# Editing a nanobody against a DUF309 protein

A glutamate sits on a helical face of the DUF309 domain-containing protein from Planococcaceae, its negative charge one turn away from a leucine and a valine. This protein is the target, and the binder is a nanobody.

Target sequence: MHLANHEAFQAYFYHYLVTEDYFECHEVLEELWKEVAPRDKSHLLVAFILVATSMYHWRRGNTKGATKSLTKALVLLEINASEVDSYVDSKKLEQQIQSKLIDISNEEAFSPVVFIVTSGTLAAAIEQFPEKQQVTDALIHRHTLRDRTEVIEARKQALHKRQR

Starting nanobody: QVQLQESGGGLVQPGGSLTLSCAASGYDFEDLLSGWFRQAPGKENEGVAAINGLLNRITYADSVKGRFTISRDNAKDTVYLRMNSLKPEDTAIYYCASGYSARFTPEGMNYWGQGTQVTVSS

This is the structural model for those sequences.
Amino acid sequence: MHLANHEAFQAYFYHYLVTEDYFECHEVLEELWKEVAPRDKSHLLVAFILVATSMYHWRRGNTKGATKSLTKALVLLEINASEVDSYVDSKKLEQQIQSKLIDISNEEAFSPVVFIVTSGTLAAAIEQFPEKQQVTDALIHRHTLRDRTEVIEARKQALHKRQR
Amino acid sequence: QVQLQESGGGLVQPGGSLTLSCAASGYDFEDLLSGWFRQAPGKENEGVAAINGLLNRITYADSVKGRFTISRDNAKDTVYLRMNSLKPEDTAIYYCASGYSARFTPEGMNYWGQGTQVTVSS
């Protein structure tokens, strides 16, 4: 049961490292956790969920929520270190989180925790991820999309109205 | 900022008892690892007792097990070390420490008290 092959796990790292959409990180991995390890609050997936939760709070200026989430994440990463090491450098991750917790407590500016992906399978999947393909397409069409700014703005307005 | 304030140290006769207190300010102890280290003259820093709020786990050094009791009052953000049946070898500076890590090692602790002397002497 190697998580590097699971699309939701790949999506988590794509959104975390590429789009910086920490809310989406939480959503996709919470669904995976409920599927593969329901009610296991000490599972490594919970640790990754909590890292994303912390970055979401910190970027929004909720330093108390960020500290609480990241502290819980660190404890769970330490408990699961050998399995975490299958996907990312667990020792460097723990060290970085310790440093970020100090930064948060000193009210430093937001600077996200960065994963060092060590799984070749996971790294390749992130590179090939479908939304990365869409981002590449958007970069190729960026010239054209500038000419269509009013269309993009209209789509955003329609999206906001629909979400109401 | 997070600050730890220790109290309760002193001089006591062998077989006596002391209770150390460590009051924290500036953060919530509930999920943190907290506990006590001690350093006797000429010896390395030794973990004595730790309480992990997230894991609901308490650990003791073998040398103090059965004699020392650690406890926590989350409403007061205070950790206590009740030391019974004290021996001369318990003589040391006792440091309160707290941190985000699950490992009770000096490297895993982010906050330290200034230390309080416990002397067990006849």

All structures and effects on binding here are a model's predictions, plausible perhaps, but never measured. Numbering runs sequentially along each chain, not by an antibody scheme. Each mutant is made from the parent sequence, the best design so far, and its edits carry forward only if it ranks higher.

## 1. L55A+N110D

L55A+N110D leaves the nanobody a weaker predicted binder. The edits shorten a CDR2 leucine and add a negative charge to CDR3. Neither the starting design nor the mutant is placed reliably on the target, so contacts cannot explain the difference.

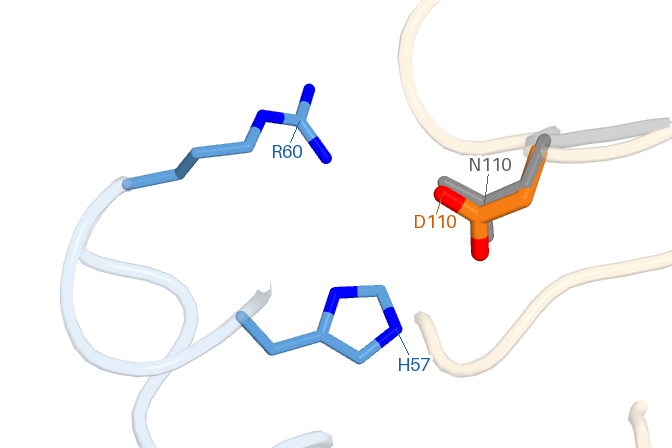
N110D near target His57 and Arg60, with the old binder laid onto the new pose, the old side chain gray, the new one orange and target residues blue. Throughout, dashed lines are the polar contacts of just the one model drawn; a bond that most other predictions lack is treated as absent in the text.

## 2. L54I+Y100F

The binder with L54I+Y100F is predicted to outbind the parent sequence by far. A credible pose emerges: Ile54 in CDR2 rests against target Thr71, Lys72 and Val75, and Phe100 in CDR3 against target Thr71 and Leu101. Both plausibly cover nonpolar surface, though their contributions cannot be separated. Both edits carry forward.

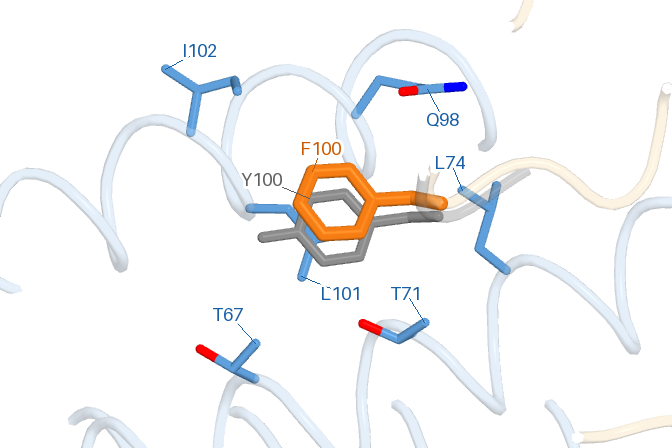
Y100F among target Thr67, Thr71, Leu74, Gln98, Leu101 and Ile102.

## 3. D28S+D31Y

What D28S+D31Y does to modelled binding is reduce it sharply. In the parent sequence, both CDR1 aspartates form salt bridges with target Lys68. Neither serine nor tyrosine supplies a negative charge, which may be why the mutant has no dependable placement.

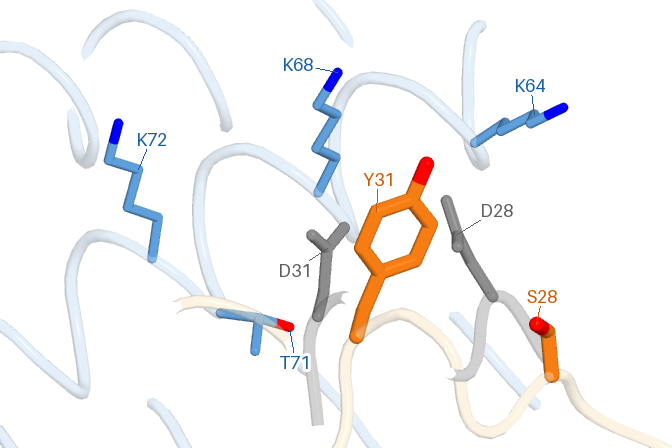
D28S+D31Y beside target Lys64, Lys68, Thr71 and Lys72.

## 4. D28L+N52H

The D28L+N52H mutant is expected to bind more avidly than the parent sequence. Binder Leu28 trades a salt bridge for packing against target Thr67 and Lys68, perhaps affordable because binder Asp31 remains. In CDR2, His52 grazes target Val75, where asparagine had no lasting contact.

Elsewhere, binder Tyr27 and Asn110 gain contacts with target Lys64 and Ile102 respectively, while binder Leu55 leaves target Ile79. Both edits are kept.

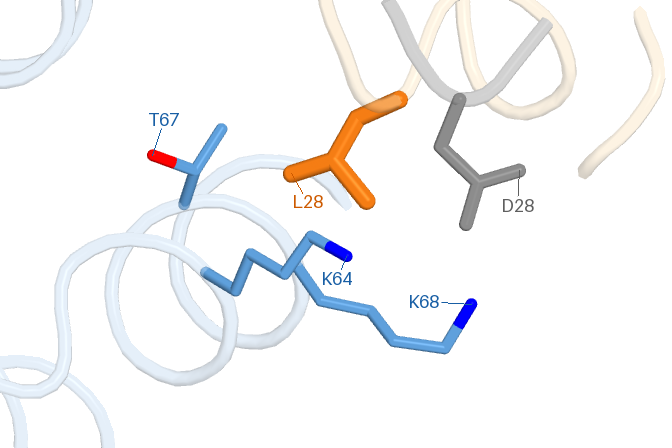
D28L beside target Lys64, Thr67 and Lys68.

## 5. F100Y+S101T

Per the model, F100Y+S101T probably leaves affinity about unchanged. Binder Tyr100 meets target Thr71 and Leu101 as phenylalanine did, and binder Thr101 preserves serine's hydrogen bond to target Glu78. Retaining a ring and a hydroxyl seems sufficient. Binder Leu55 regains target Ile79, while binder Asn110 loses target Ile102. The parent sequence stays.

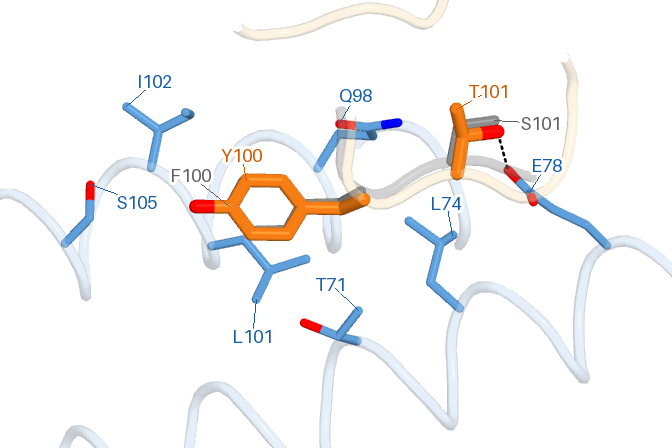
F100Y+S101T with target Thr71, Glu78, Leu101 and their neighbors.

## 6. L28I+F100L

L28I+F100L leaves the nanobody a far weaker binder in the prediction, with an uncertain pose. Isoleucine branches nearer the backbone and may fit target Thr67 and Lys68 less well. Leucine lacks the flat ring that covered target Thr71 and Leu101. Either edit could be responsible.

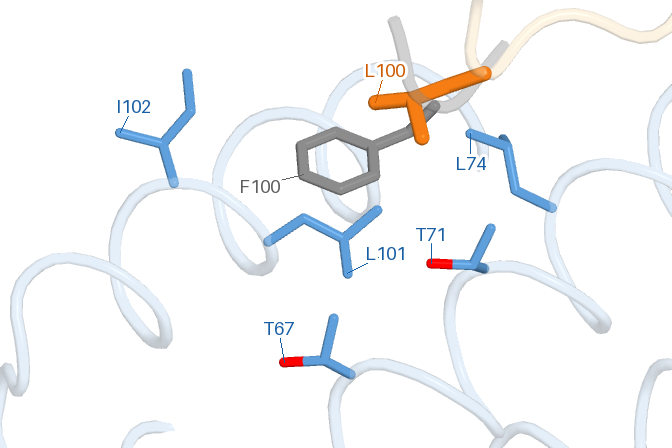
F100L among target Thr67, Thr71, Leu74, Leu101 and Ile102.

## 7. F100Y+G108Q

The binder with F100Y+G108Q outbinds the parent sequence in the model. Binder Tyr100 keeps the ring's contacts with target Thr71 and Leu101. In CDR3, Gly108 only brushed target Gln98, whereas Gln108 forms a hydrogen bond to it. That bond is a plausible source of the gain, although neither edit is tested alone. Both carry forward.

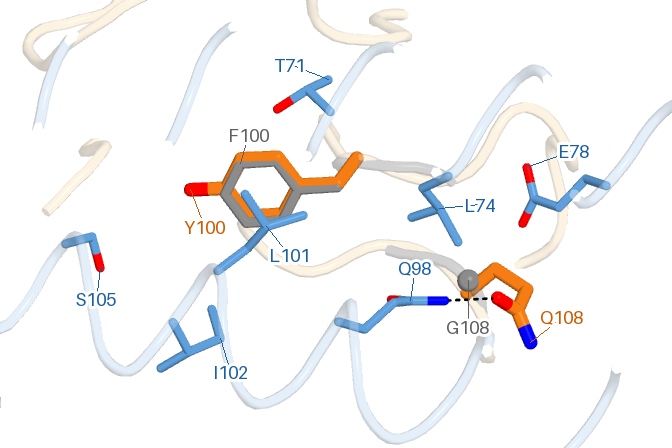
F100Y+G108Q with target Thr71, Gln98, Leu101 and their neighbors.

## 8. Y100N+Y111T

The effect of Y100N+Y111T on computed binding is a large reduction. Binder Asn100 still reaches target Leu101 but loses Thr71. Also in CDR3, Thr111 gives up tyrosine's light contact with target Ile102 and Ser105. Two small polar side chains probably cover this surface less well than two rings.

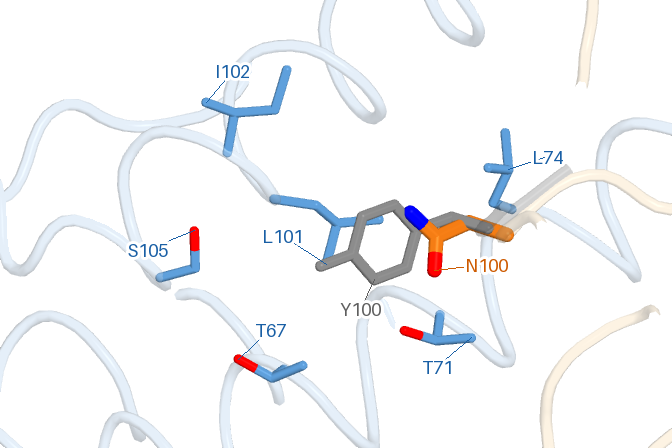
Y100N with target Thr71, Leu101 and surrounding residues.

## 9. L32F+Y111P

The L32F+Y111P mutant is predicted to bind much less avidly than the parent sequence. Its placement is unreliable, although the replaced residues made only faint contacts: CDR1 Leu32 with target Thr71, and CDR3 Tyr111 with target Ile102 and Ser105. Phenylalanine's bulk or proline's constrained backbone may distort the loops.

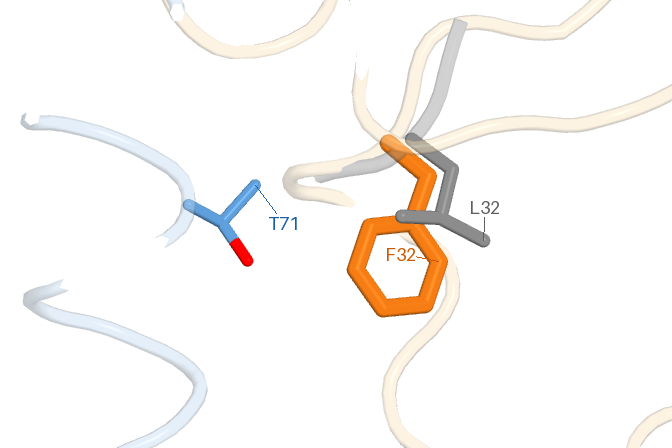
L32F next to target Thr71.

## 10. S101D+N110Y

Per the model, S101D+N110Y probably lowers affinity greatly, and no clear pose remains. Binder Ser101 was hydrogen-bonded to target Glu78, which an aspartate would be expected to repel. Tyrosine also adds bulk where binder Asn110 skimmed target Gln98 and Ile102.

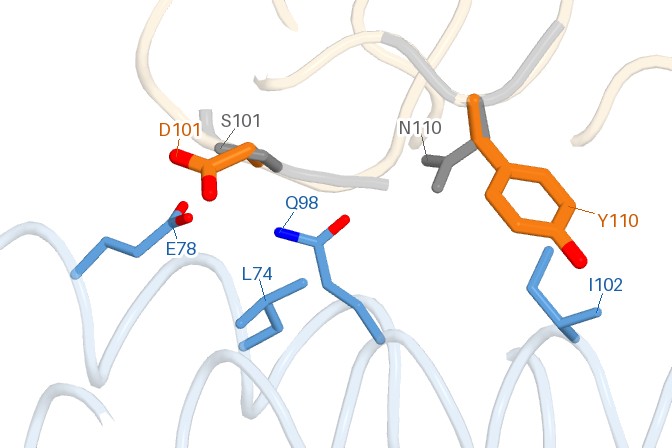
S101D+N110Y laid onto the earlier design's pose, with target Leu74, Glu78, Gln98 and Ile102.

## 11. D31S+S101D

D31S+S101D leaves a much weaker predicted binder that the model cannot place with confidence. Net charge is unchanged, but a carboxylate leaves its salt bridge with target Lys68, and another replaces the serine that bonded to target Glu78. The location of the charge appears to matter.

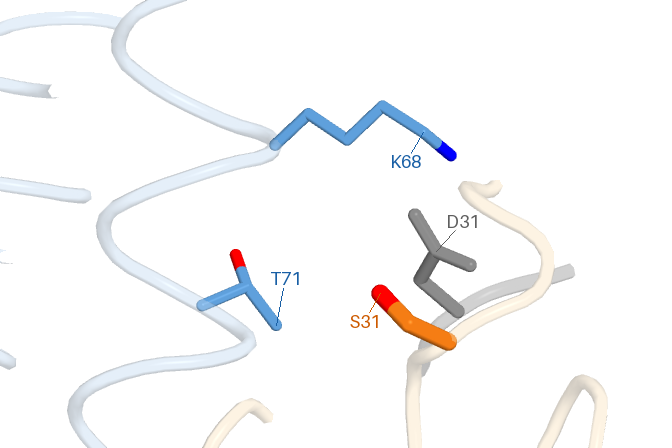
D31S laid onto the earlier design's pose, with target Lys68 and Thr71.

## 12. Y100W+S101P

The binder with Y100W+S101P falls far short of the parent sequence in predicted binding, and its pose is unresolved. Proline has no hydroxyl to offer target Glu78 and restricts the CDR3 backbone. Tryptophan may be too large for tyrosine's place against target Thr71 and Leu101.

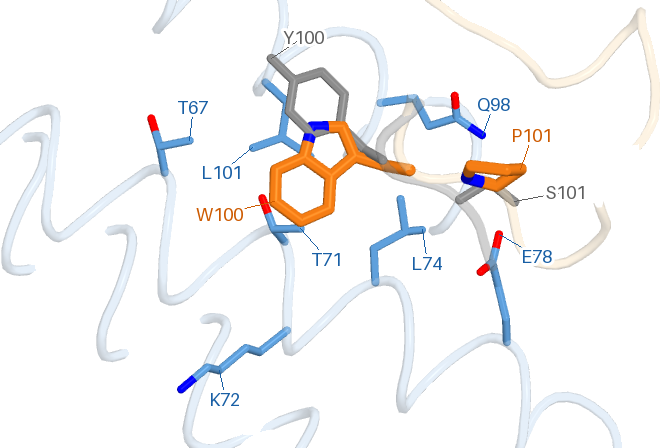
Y100W+S101P laid onto the earlier design's pose, near target Thr71, Glu78 and Leu101.

## 13. S101D+N110R

What S101D+N110R does to predicted binding is cut it steeply, leaving no trustworthy pose. Long, charged arginine replaces an asparagine that lightly met target Gln98 and Ile102. Binder Asp101 has now fared poorly with three different partner edits, which supports repulsion from target Glu78 without proving it.

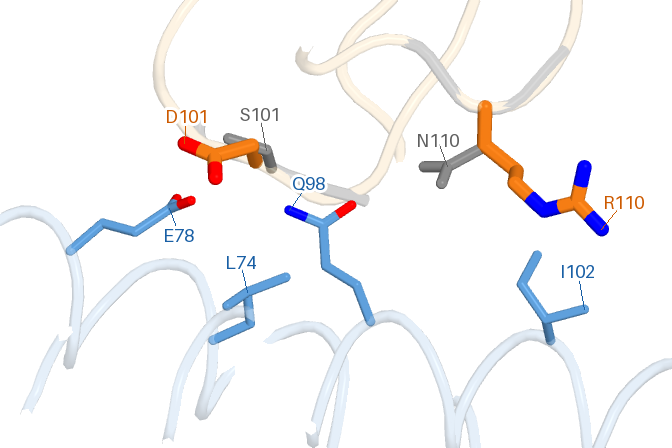
S101D+N110R laid onto the earlier design's pose, with target Leu74, Glu78, Gln98 and Ile102.

## 14. L55Y+Y100I

The L55Y+Y100I mutant is expected to bind far less avidly than the parent sequence. Binder Leu55 lay against target Val75, and binder Tyr100 against target Thr71 and Leu101, but now the placement is doubtful. As in mutant 6, losing the ring at position 100 may hurt, though binder Tyr55 could also crowd the interface.

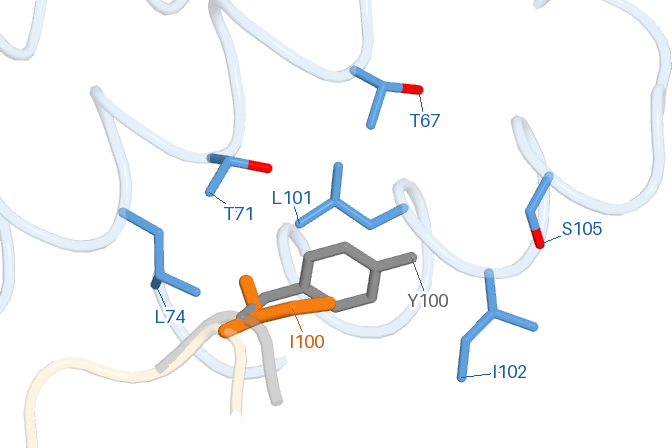
Y100I with target Thr71, Leu101 and surrounding residues.

## 15. S101N+Y111H

Per the model, S101N+Y111H probably causes a large drop in affinity. Binder Asn101 exchanges serine's hydrogen bond for glancing contacts with target Leu74, Val75, Glu78 and Gln98, and binder His111 loses touch with target Ile102 and Ser105.

Binder Ala102 gains packing against target Glu78, but binder Gln108 loses its bond to target Gln98. Even uncharged replacements can apparently upset the hydrogen bonding of CDR3.

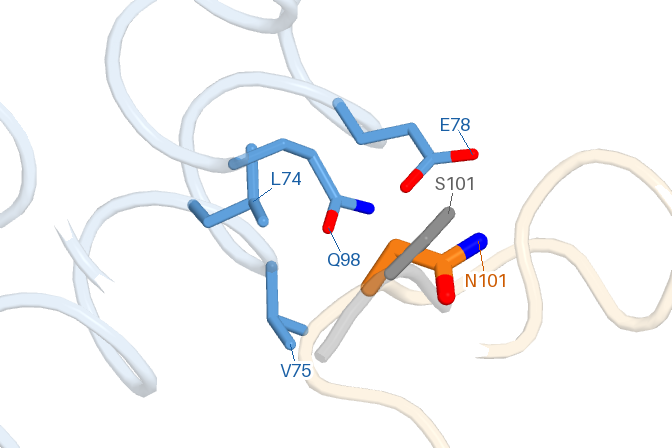
S101N among target Leu74, Val75, Glu78 and Gln98.

## 16. L32Y+Y100W

L32Y+Y100W leaves the nanobody a far weaker computed binder. Yet binder Tyr32 meets target Thr71 more fully than leucine did, and binder Trp100 adds target Ile102 while keeping Thr71 and Leu101. The contacts do not explain the loss, though the larger rings might strain the loops.

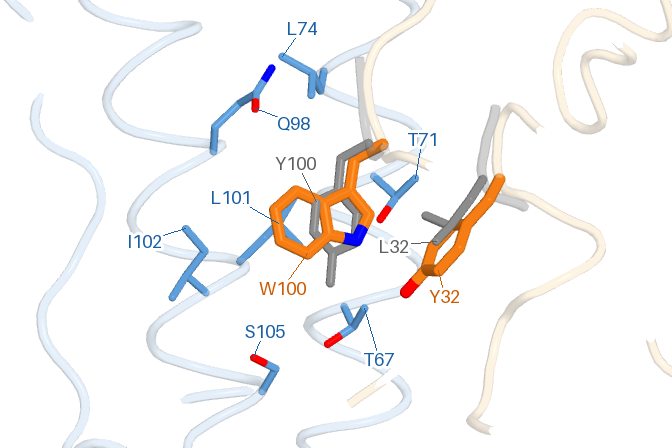
L32Y+Y100W with target Thr71, Leu101, Ile102 and their neighbors.

## 17. N110D+Y111S

The binder with N110D+Y111S is predicted to underperform the parent sequence by a wide margin. Binder Asp110 keeps the light contacts with target Gln98 and Ile102, while binder Ser111 loses those with target Ile102 and Ser105. Binder Tyr27 gains a hydrogen bond to the backbone of target Lys64. These modest shifts explain little, so the new charge or the missing ring may act indirectly.

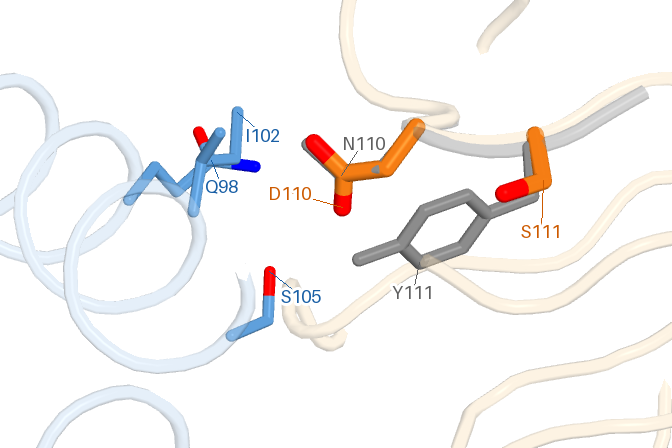
N110D+Y111S beside target Gln98, Ile102 and Ser105.

## The resulting design

Mutant 7 is the best design overall. It carries D28L+N52H+L54I+G108Q, with binder position 100 back at its original tyrosine. It ranks far above the start, and its predicted interface is moderately confident.

Final sequence: QVQLQESGGGLVQPGGSLTLSCAASGYLFEDLLSGWFRQAPGKENEGVAAIHGILNRITYADSVKGRFTISRDNAKDTVYLRMNSLKPEDTAIYYCASGYSARFTPEQMNYWGQGTQVTVSS

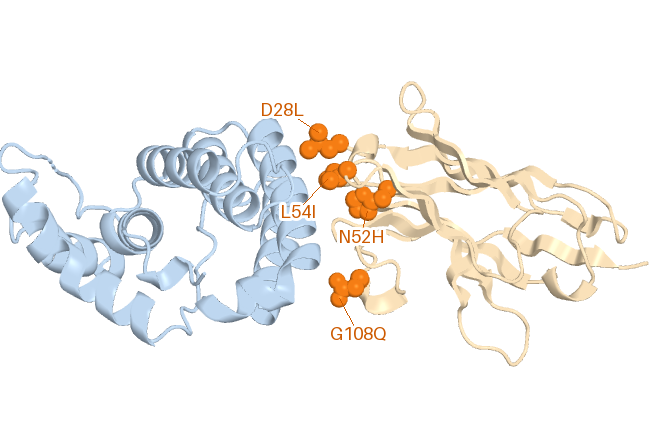
The whole final complex, with the target pale blue, the binder pale orange and side chains that differ from the start as orange spheres.

## What this target wants from a binder

The predictions favor nonpolar packing bordered by matched polar partners. Binder Ile54 and Leu55 cover the region around target Val75, and binder Leu28 lies against target Thr67 and Lys68. At binder position 100, tyrosine or phenylalanine suits target Thr71 and Leu101.

Target Glu78 is best met by a small hydroxyl side chain, serine or threonine, at binder position 101. It also hydrogen-bonds to the backbone of binder Ala102, and binder Arg103 forms salt bridges with both it and target Glu94, although neither of these binder positions is varied. An aspartate at binder position 31 pairs with target Lys68, and a glutamine at 108 with target Gln98.

The predictions disfavor removing the charge of binder Asp31, placing aspartate, asparagine or proline at 101, using tryptophan or a nonaromatic residue at 100, putting rings at 32 or 55, and replacing Tyr111. Because every mutant carries two edits, each of these preferences remains an inference.